The starting design is a nanobody that sits against a largely helical surface of the anti-sigma F factor antagonist from Eubacteriales, using CDR1, CDR3 and its own N-terminus. All structures and changes in binding described here are computed predictions, and none has been measured.

Target sequence: MKIECKKINRTLLVKLYGEIDHHYTEDIRDKIDREFNKQGCNNIILDFEDVGFMDSSGIGMIIGRYKIAQEKGGKACAFGLKDNAKRIFDMSGLNKLIACFQTKEEAINSI

Starting design: QVQLVESGGGLVQPGRSLRLSCAASGYDVGFVEHAWYRQAPGKQRELVASITAGGSTNYADSVKGRFTISRDNGKNTVYLQMNSLKPEDTAVYYCNVPDGIYWGQGTQVTVSS

Co-folded model of the target and the binder:
Amino acid sequence: MKIECKKINRTLLVKLYGEIDHHYTEDIRDKIDREFNKQGCNNIILDFEDVGFMDSSGIGMIIGRYKIAQEKGGKACAFGLKDNAKRIFDMSGLNKLIACFQTKEEAINSI
Amino acid sequence: QVQLVESGGGLVQPGRSLRLSCAASGYDVGFVEHAWYRQAPGKQRELVASITAGGSTNYADSVKGRFTISRDNGKNTVYLQMNSLKPEDTAVYYCNVPDGIYWGQGTQVTVSS
């Protein structure tokens, strides 16, 4: 499990790798929150292109990141969700709150 | 928007029961772990009970056999049934999504003669 953060203007771009489950969710959450605050961002883009699996802990993590962006008056969106990750994202109802795109460019342009 | 709203607290005598509710909006409760925490004055917030997306439950030793966490997916609500209440259960009770560190405003429970 690996995570990379980049700042693009006031947007934190977060790339996630591998499987998102209870073993890694706390560390992922803490790193995103530290970088979001440190970099002075108000928007978050989550890159799921290299995520092969996600369970309910991943959904909980996304909910929290949506809330943090909302508290700054910003937006949260995602791209690259596929297979199981897309299915659980949609079934959880998050697709009604968080726009999901196919490409990085689409996600960046939406912000 | 995402919200968690706690309700059901109050003042009760020892030995009585209360049911706390945590109404969620913005996502379906059945796909996310939820937990109840409590904080007494001057104390740190402590875990009381949790329920996983799969329905597995966990309880603090101090409440086992007296408290039950449950959920109703149709109402998008998580519950904490508190039986045989004791003065030491007095606290503000918070509903939380542990994986997201997202807290509600809390509901006060006071157990007193």
């Amino acid at each position: 499990m690996k995570i990379e953060c980049k700042k693009i203007n006031r947007t934190l771009l977060v790339k996630l790798y591998g499987e998102i489950d209870h073993h890694y969710t706390e560390d992922i959450r803490d790193k995103i929150d530290r970088e979001f605050n440190k970099q002075g961002c108000n928007n978050i883009i989550l890159d799921f292109e290299d995520v092969g699996f996600m369970d309910s802990s991943g959904i909980g993590m996304i909910i929290g990141r949506y809330k943090i962006a909302q508290e700054k008056g910003g937006k949260a969106c995602a791209f690259g969700l596929k297979d199981n990750a897309k299915r659980i994202f949609d079934m959880s109802g998050l697709n009604k709150l968080i726009a999901c795109f196919q490409t990085k460019e689409e996600a960046i342009n939406s912000i | 928007q995402v919200q968690l709203v706690e309700s059901g607290g109050g003042l009760v005598q020892p030995g009585r029961s209360l049911r706390l509710s945590c109404a969620a909006s913005g996502y379906d409760v059945g796909f996310v772990e939820h937990a109840w925490y409590r904080q007494a004055p001057g104390k740190q917030r402590e875990l009381v009970a949790s329920i996983t997306a799969g329905g597995s439950t966990n309880y603090a030793d101090s409440v086992k056999g007296r408290f039950t966490i449950s959920r109703d997916n149709g109402k998008n609500t998580v519950y904490l049934q508190m039986n045989s209440l004791k003065p030491e259960d007095t606290a503000v009770y918070y509903c939380n999504v542990p994986d997201g560190i997202y807290w509600g405003q809390g509901t006060q429970v006071t157990v007193s003669s």

Numbering is sequential along each chain and follows no antibody scheme. In the binder's CDR1, Tyr27, Asp28, Phe31 and Val32 cover target Ile59, Ile63, Met91 and Ser92. CDR3, from Pro98 to Tyr102, meets target Thr25, Arg29, Ser57, Gly60, Arg65 and Lys67, while framework Val2 rests on target Ile63 and Tyr66. Each trial makes substitutions in the best binder so far, the incumbent, and is compared with it.

Trial 1 combines Y27E and P98A. Tyr27 lies against target Ile63, and the backbone of Pro98 hydrogen-bonds to target Arg29. The pair is predicted to be deleterious. The variant cannot be placed reliably on the target. A charge beside isoleucine may be costly, but the two effects cannot be separated.

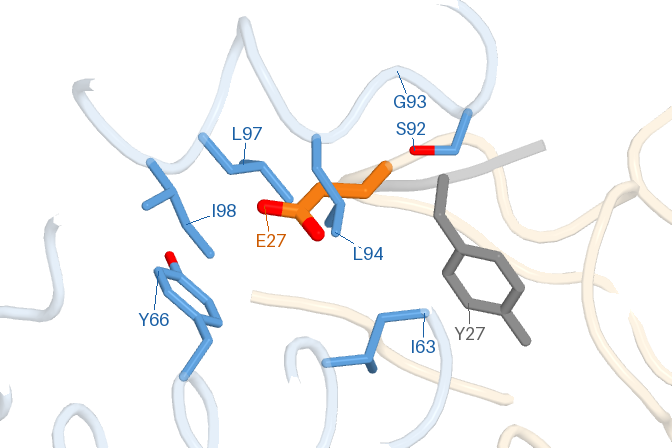
Y27E is overlaid on the earlier pose near target Ile63, Tyr66 and Leu94, with the old side chain gray, the new one orange and target residues blue. Only one of the repeated predictions is pictured each time, with dashes for its possible hydrogen bonds; some don't hold up in repeat predictions, and the text doesn't count them.

Trial 2 makes Y27S alone, replacing the ring on target Ile63 with a small polar group. This variant is predicted to bind worse. Its pose is uncertain, but serine probably leaves bare some hydrophobic surface that the ring covers.

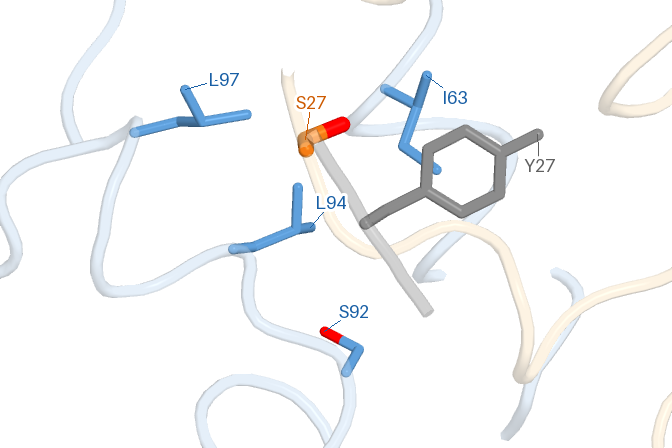
Y27S is overlaid on the earlier pose beside target Ile63, Leu94 and Leu97.

Trial 3 introduces G26K in CDR1, where glycine only grazes target Gly93, Leu94 and Leu97. The substitution is predicted to be deleterious. No dependable model of the complex emerges, though a long, charged side chain seems a poor partner for these leucines.

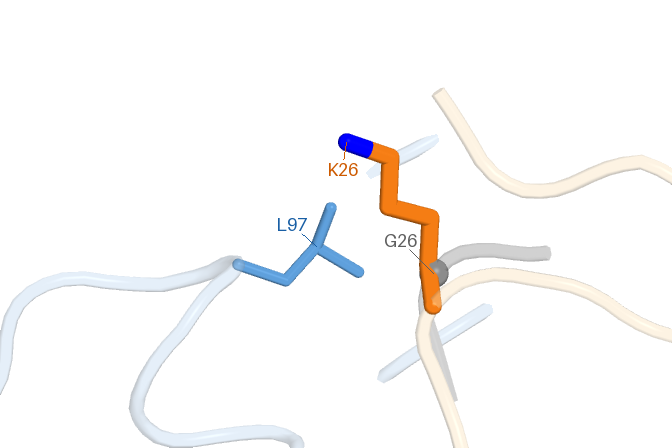
G26K is shown beside target Leu97.

Trial 4 tries the smaller G26S at the same glancing contact with target Gly93, Leu94 and Leu97. Predicted binding is worse, and the pose is again unresolved. Since two such different side chains both lose ground, the loop may need glycine's backbone freedom or its lack of bulk.

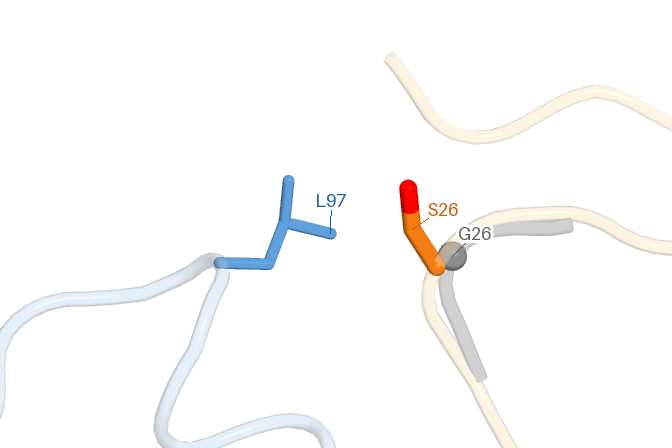
G26S is shown next to target Leu97.

Trial 5 makes G100E in CDR3, where the glycine backbone hydrogen-bonds to target Arg65. The variant is predicted to bind worse. There is no trustworthy pose to inspect, but glutamate may be too large or too polar to lie so near the target helix, despite the arginines close by.

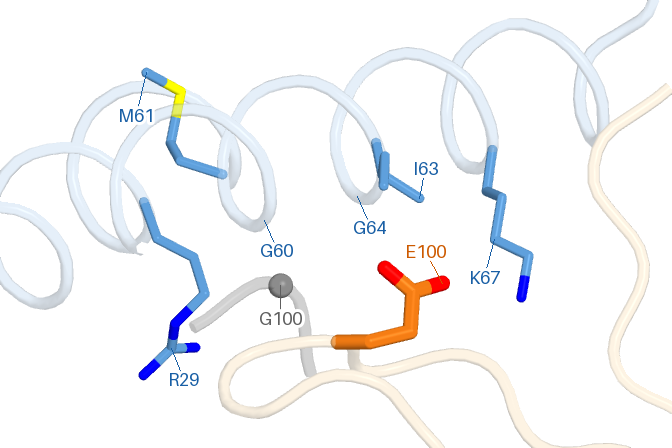
G100E is shown with target Arg29, Gly60, Ile63, Gly64 and Lys67.

In trial 6, G100T replaces the same glycine, the backbone partner of target Arg65. This is predicted to be deleterious. The binder's placement is uncertain, and one possible cause is that threonine's branched, polar side chain crowds the helix around target Gly60 and Gly64.

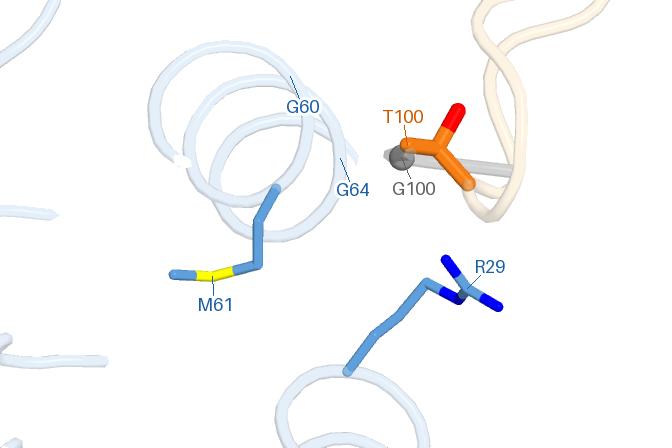
G100T is overlaid on the earlier pose near target Gly60, Met61 and Gly64.

Trial 7, G100A, adds a methyl group to that glycine with its hydrogen bond to target Arg65. The substitution is predicted to be beneficial, and the variant becomes the incumbent. Ala100 trades the hydrogen bond for contact with target Ile63, and binder Val2 now reaches target Lys67. Binder Pro98 loses its hydrogen bond to target Arg29, and Asp99 leaves target Thr25. A methyl apparently supplies useful nonpolar contact in a space that suits neither threonine nor glutamate.

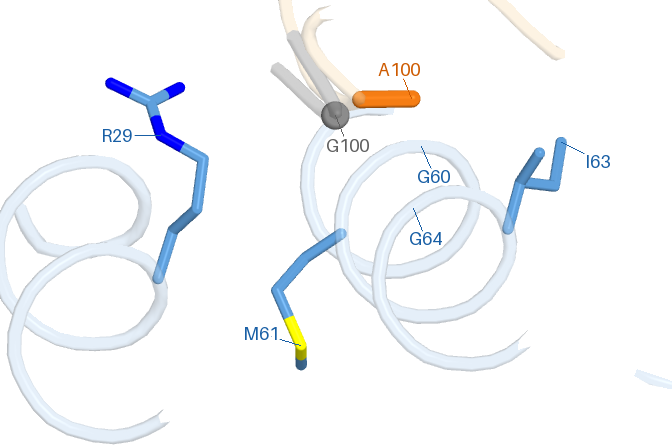
G100A is shown with target Gly60, Met61, Ile63 and Gly64.

Trial 8 pairs G26K with D99G. Gly26 brushes target Gly93, Leu94 and Leu97, while Asp99 lies against target Ser57 and Gly60. The pair is predicted to bind far worse and yields no reliable pose. G26K is already unfavorable in the starting design. Removing the aspartate may add to the damage, but D99G is not tested alone.

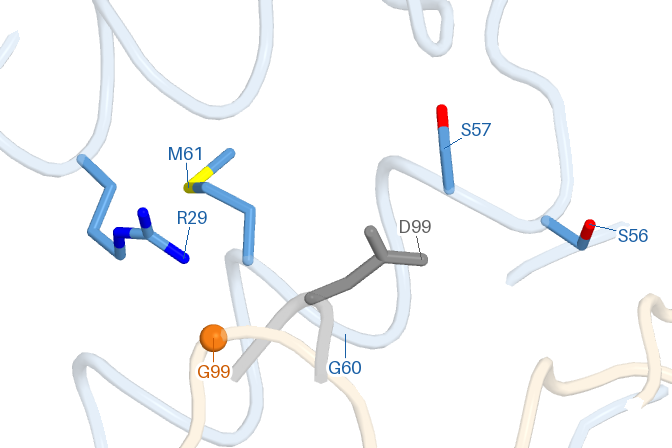
D99G is shown with target Arg29, Ser57 and Gly60.

Trial 9 uses I101V to shorten the CDR3 side chain resting on target Arg29. The change is predicted to be neutral, so the incumbent keeps Ile101. Valine still meets the arginine, which suggests that isoleucine's extra carbon contributes little.

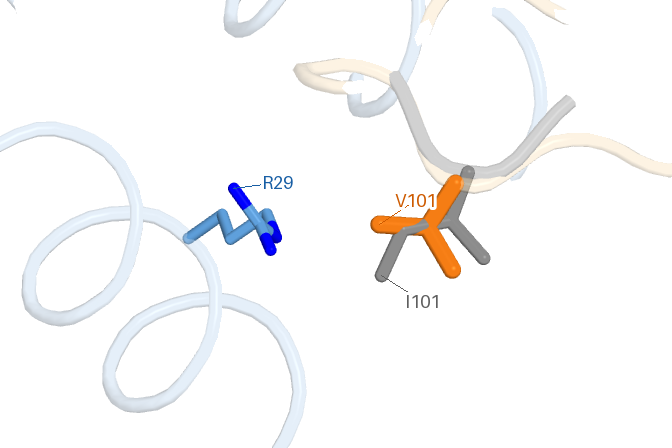
I101V is shown against target Arg29.

Trial 10 combines Y27F and V32L, at CDR1 residues that touch target Ile63 and Ile59 respectively. Together they are predicted to be strongly deleterious, and the complex cannot be modelled with confidence. The lost hydroxyl, the longer leucine or both could be responsible. Keeping a side chain hydrophobic does not guarantee that it fits.

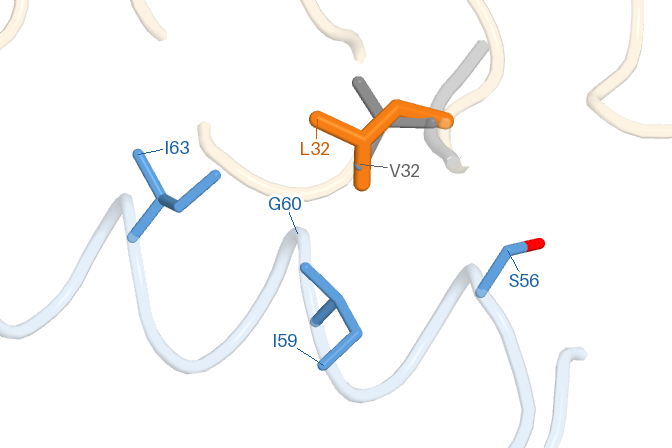
V32L is shown with target Ser56, Ile59, Gly60 and Ile63.

Trial 11 makes two aromatic substitutions, F31Y and Y102W. Phe31 covers target Met91 and Ser92, and Tyr102 lies along target Lys67. The variant is predicted to bind better, and both substitutions pass into the incumbent. Tyr31 keeps the same partners, while Trp102 holds target Lys67 and also reaches Ile63. The broader indole ring is a plausible source of the gain, although this trial alone cannot assign credit.

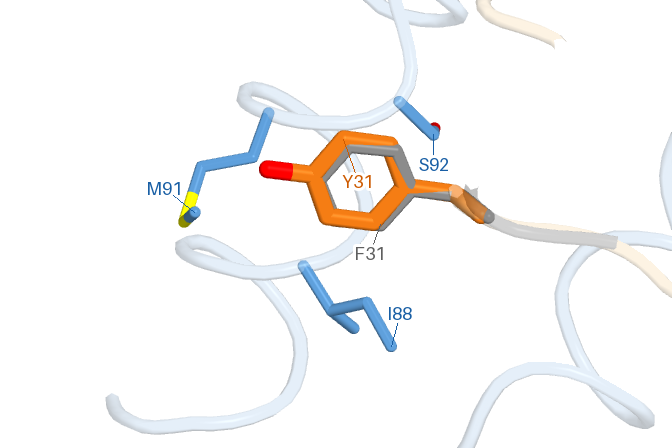
F31Y is shown with target Ile88, Met91 and Ser92.

Trial 12 introduces P98D at a CDR3 proline that now has only faint contact with target Arg29. Binding is predicted to be far worse. Asp98 forms salt bridges with target Arg29 and Arg65 and touches Gly64, yet binder Asp99 comes away from target Ser57 and Gly60, and Ile101 from target Arg29. Proline probably holds the loop in a shape that serves its neighbors, and the new charge pairs do not appear to repay that loss.

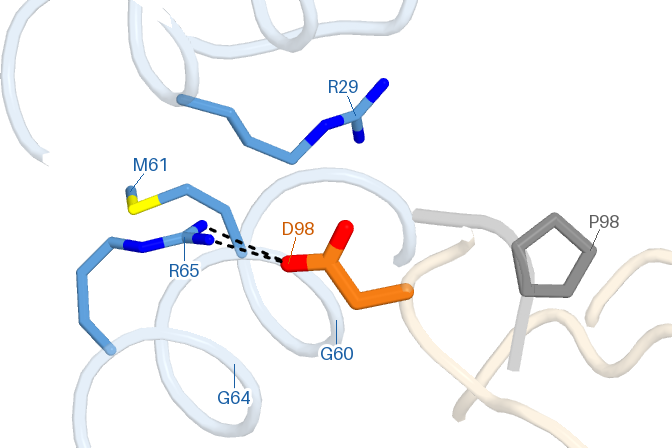
P98D is shown with target Arg29, Gly64 and Arg65.

In trial 13, V97T puts a hydroxyl in place of a methyl on a CDR3 residue that just reaches target Gly60. The substitution is predicted to be deleterious. Thr97 keeps that marginal contact and binder Asp99 gains a hydrogen bond to target Thr25, so the contacts do not explain the result.

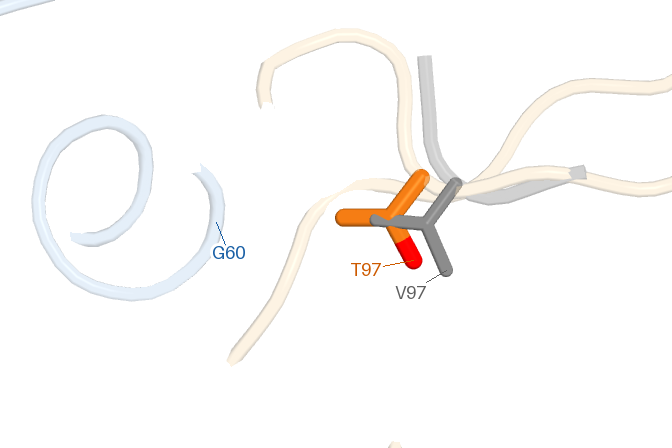
V97T is shown near target Gly60.

Trial 14 joins Y31E, at the ring covering target Met91 and Ser92, with P98I, at the proline skirting target Arg29. This variant is predicted to bind far worse. Its pose is undetermined. Losing the aromatic surface and losing the loop's constraint are both plausible causes, and neither is isolated.

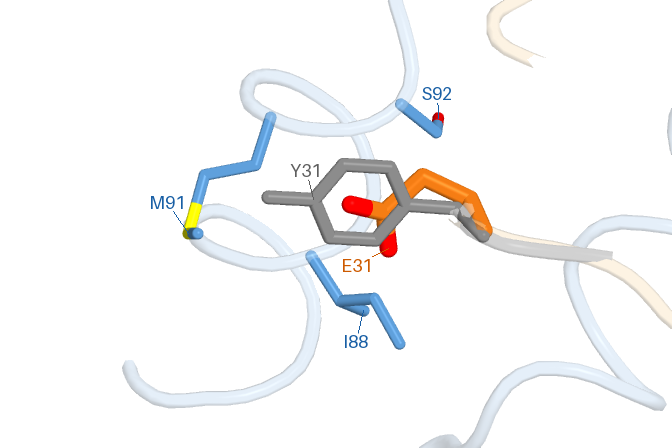
Y31E is overlaid on the earlier pose beside target Ile88, Met91 and Ser92.

Trial 15 makes Y31N alone, again replacing the ring on target Met91 and Ser92. The prediction is for worse binding. Asn31 touches Met91 and hydrogen-bonds to its backbone but gives up Ser92, and binder Val2 loses target Lys67 and Leu97. One hydrogen bond seems a poor exchange for the coverage of a ring.

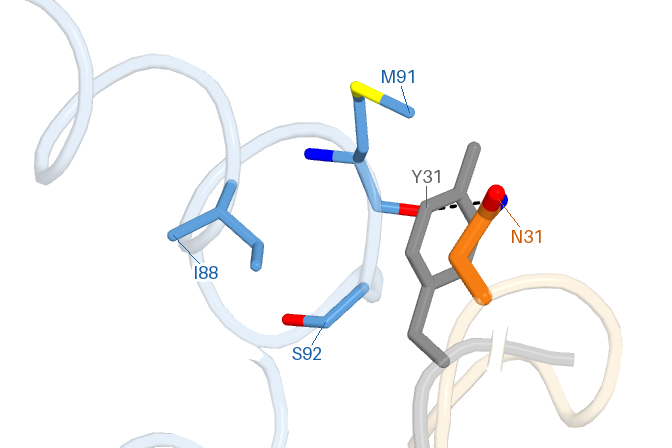
Y31N is shown with target Ile88, Met91 and Ser92.

Trial 16, D28N, removes the charge from a CDR1 residue that rests on target Ser92 and shares a backbone-to-backbone hydrogen bond with it. The substitution is predicted to be beneficial and is carried forward. Asn28 retains both interactions and adds a hydrogen bond to the backbone of target Met91. The likely reason is that an amide can donate to a backbone carbonyl, which a charged aspartate cannot.

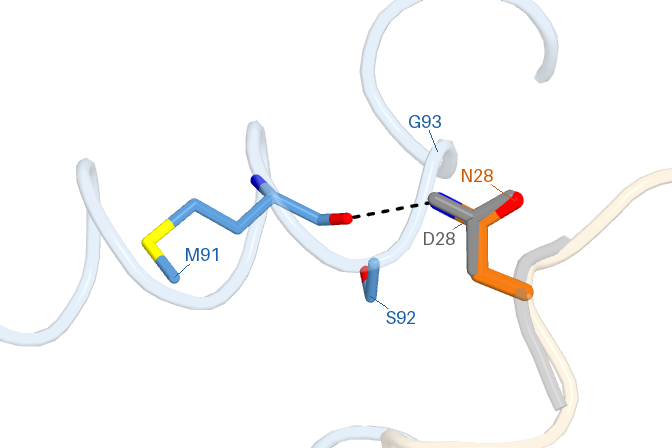
D28N is shown with target Met91, Ser92 and Gly93.

Trial 17 enlarges the valine at the edge of target Gly60 with V97I. The effect is predicted to be neutral, and Val97 stays. Ile97 reaches target Ile63, and the backbone of binder Val2 gains a hydrogen bond to target Lys67, without evident benefit. Set beside V97T, this suggests that the position accepts extra bulk more readily than polarity.

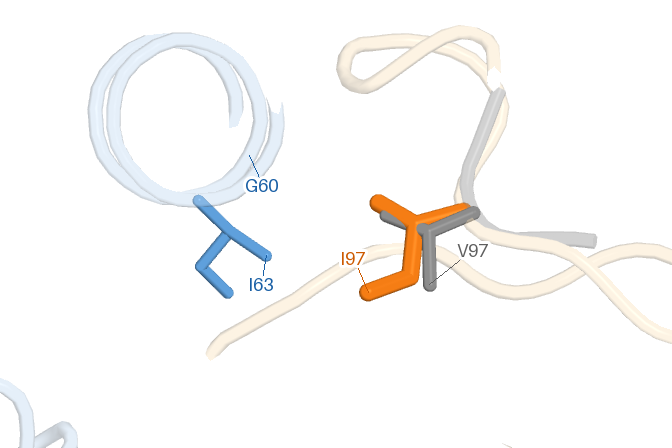
V97I is shown with target Gly60 and Ile63.

Trial 18, Y31F, takes the hydroxyl back off the ring lying on target Met91 and Ser92. The variant is predicted to bind better and becomes the incumbent. Phe31 has the same partners, so the contacts leave the gain unexplained, though this mostly nonpolar patch may prefer a plain ring. The result points to Y102W as the useful half of trial 11, with the caveat that Asn28 has since arrived nearby.

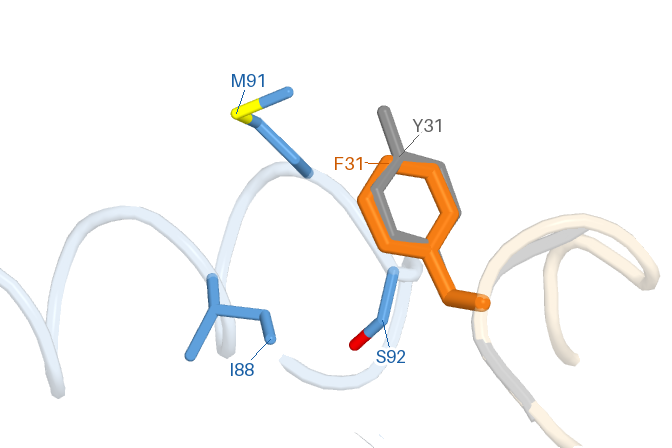
Y31F is shown beside target Ile88, Met91 and Ser92.

Trial 19 makes F31L, exchanging the ring on target Met91 and Ser92 for a branched aliphatic group. It is predicted to be deleterious, and Phe31 stays. Leu31 keeps both partners and adds target Ile88, while binder Val2 loses target Leu97. A flat ring may seat the binder better, even though leucine finds an additional neighbor.

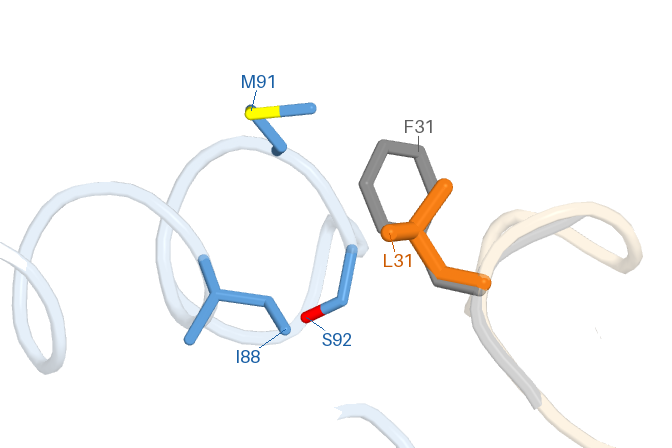
F31L is shown with target Ile88, Met91 and Ser92.

The best design overall is the one from trial 18. It differs from the start by D28N, G100A and Y102W, is predicted to bind far better, and has a confidently modelled interface.

Final design: QVQLVESGGGLVQPGRSLRLSCAASGYNVGFVEHAWYRQAPGKQRELVASITAGGSTNYADSVKGRFTISRDNGKNTVYLQMNSLKPEDTAVYYCNVPDAIWWGQGTQVTVSS

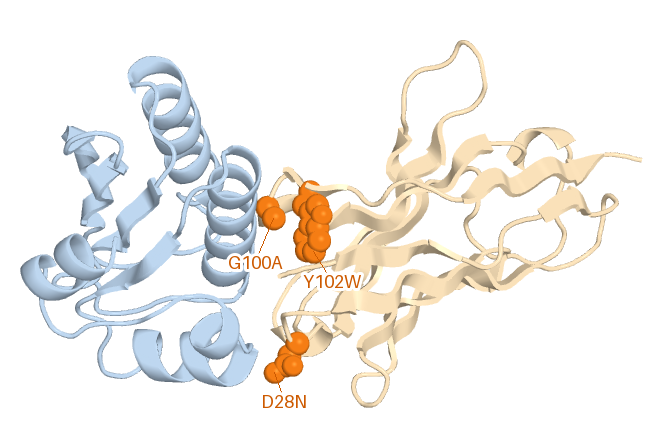
The final complex has the target in pale blue and the binder in pale orange, with the side chains from D28N, G100A and Y102W as orange spheres.

The predictions favor a binder that surrounds target Ile63 with nonpolar surface, using Tyr27, a small alanine at position 100 and a broad tryptophan at 102 that also lies along target Lys67. At target Met91 and Ser92, they favor phenylalanine at binder position 31 and a neutral hydrogen-bond donor, asparagine, at 28. The supporting contacts are Val32 on target Ile59, Asp99 on target Ser57 and Gly60, isoleucine or valine at 101 on target Arg29, and Val2 on target Tyr66, Lys67 and Leu97.

They also favor keeping binder Gly26 and Pro98, which hardly touch the target but probably shape the loops, along with valine or isoleucine at 97. They weigh against small polar replacements for the rings at 27 and 31, leucine at 31, threonine at 97, threonine or glutamate at 100, and Y27F combined with V32L. Salt bridges to the target's arginines are not predicted to help when they come at the expense of the existing CDR3 packing.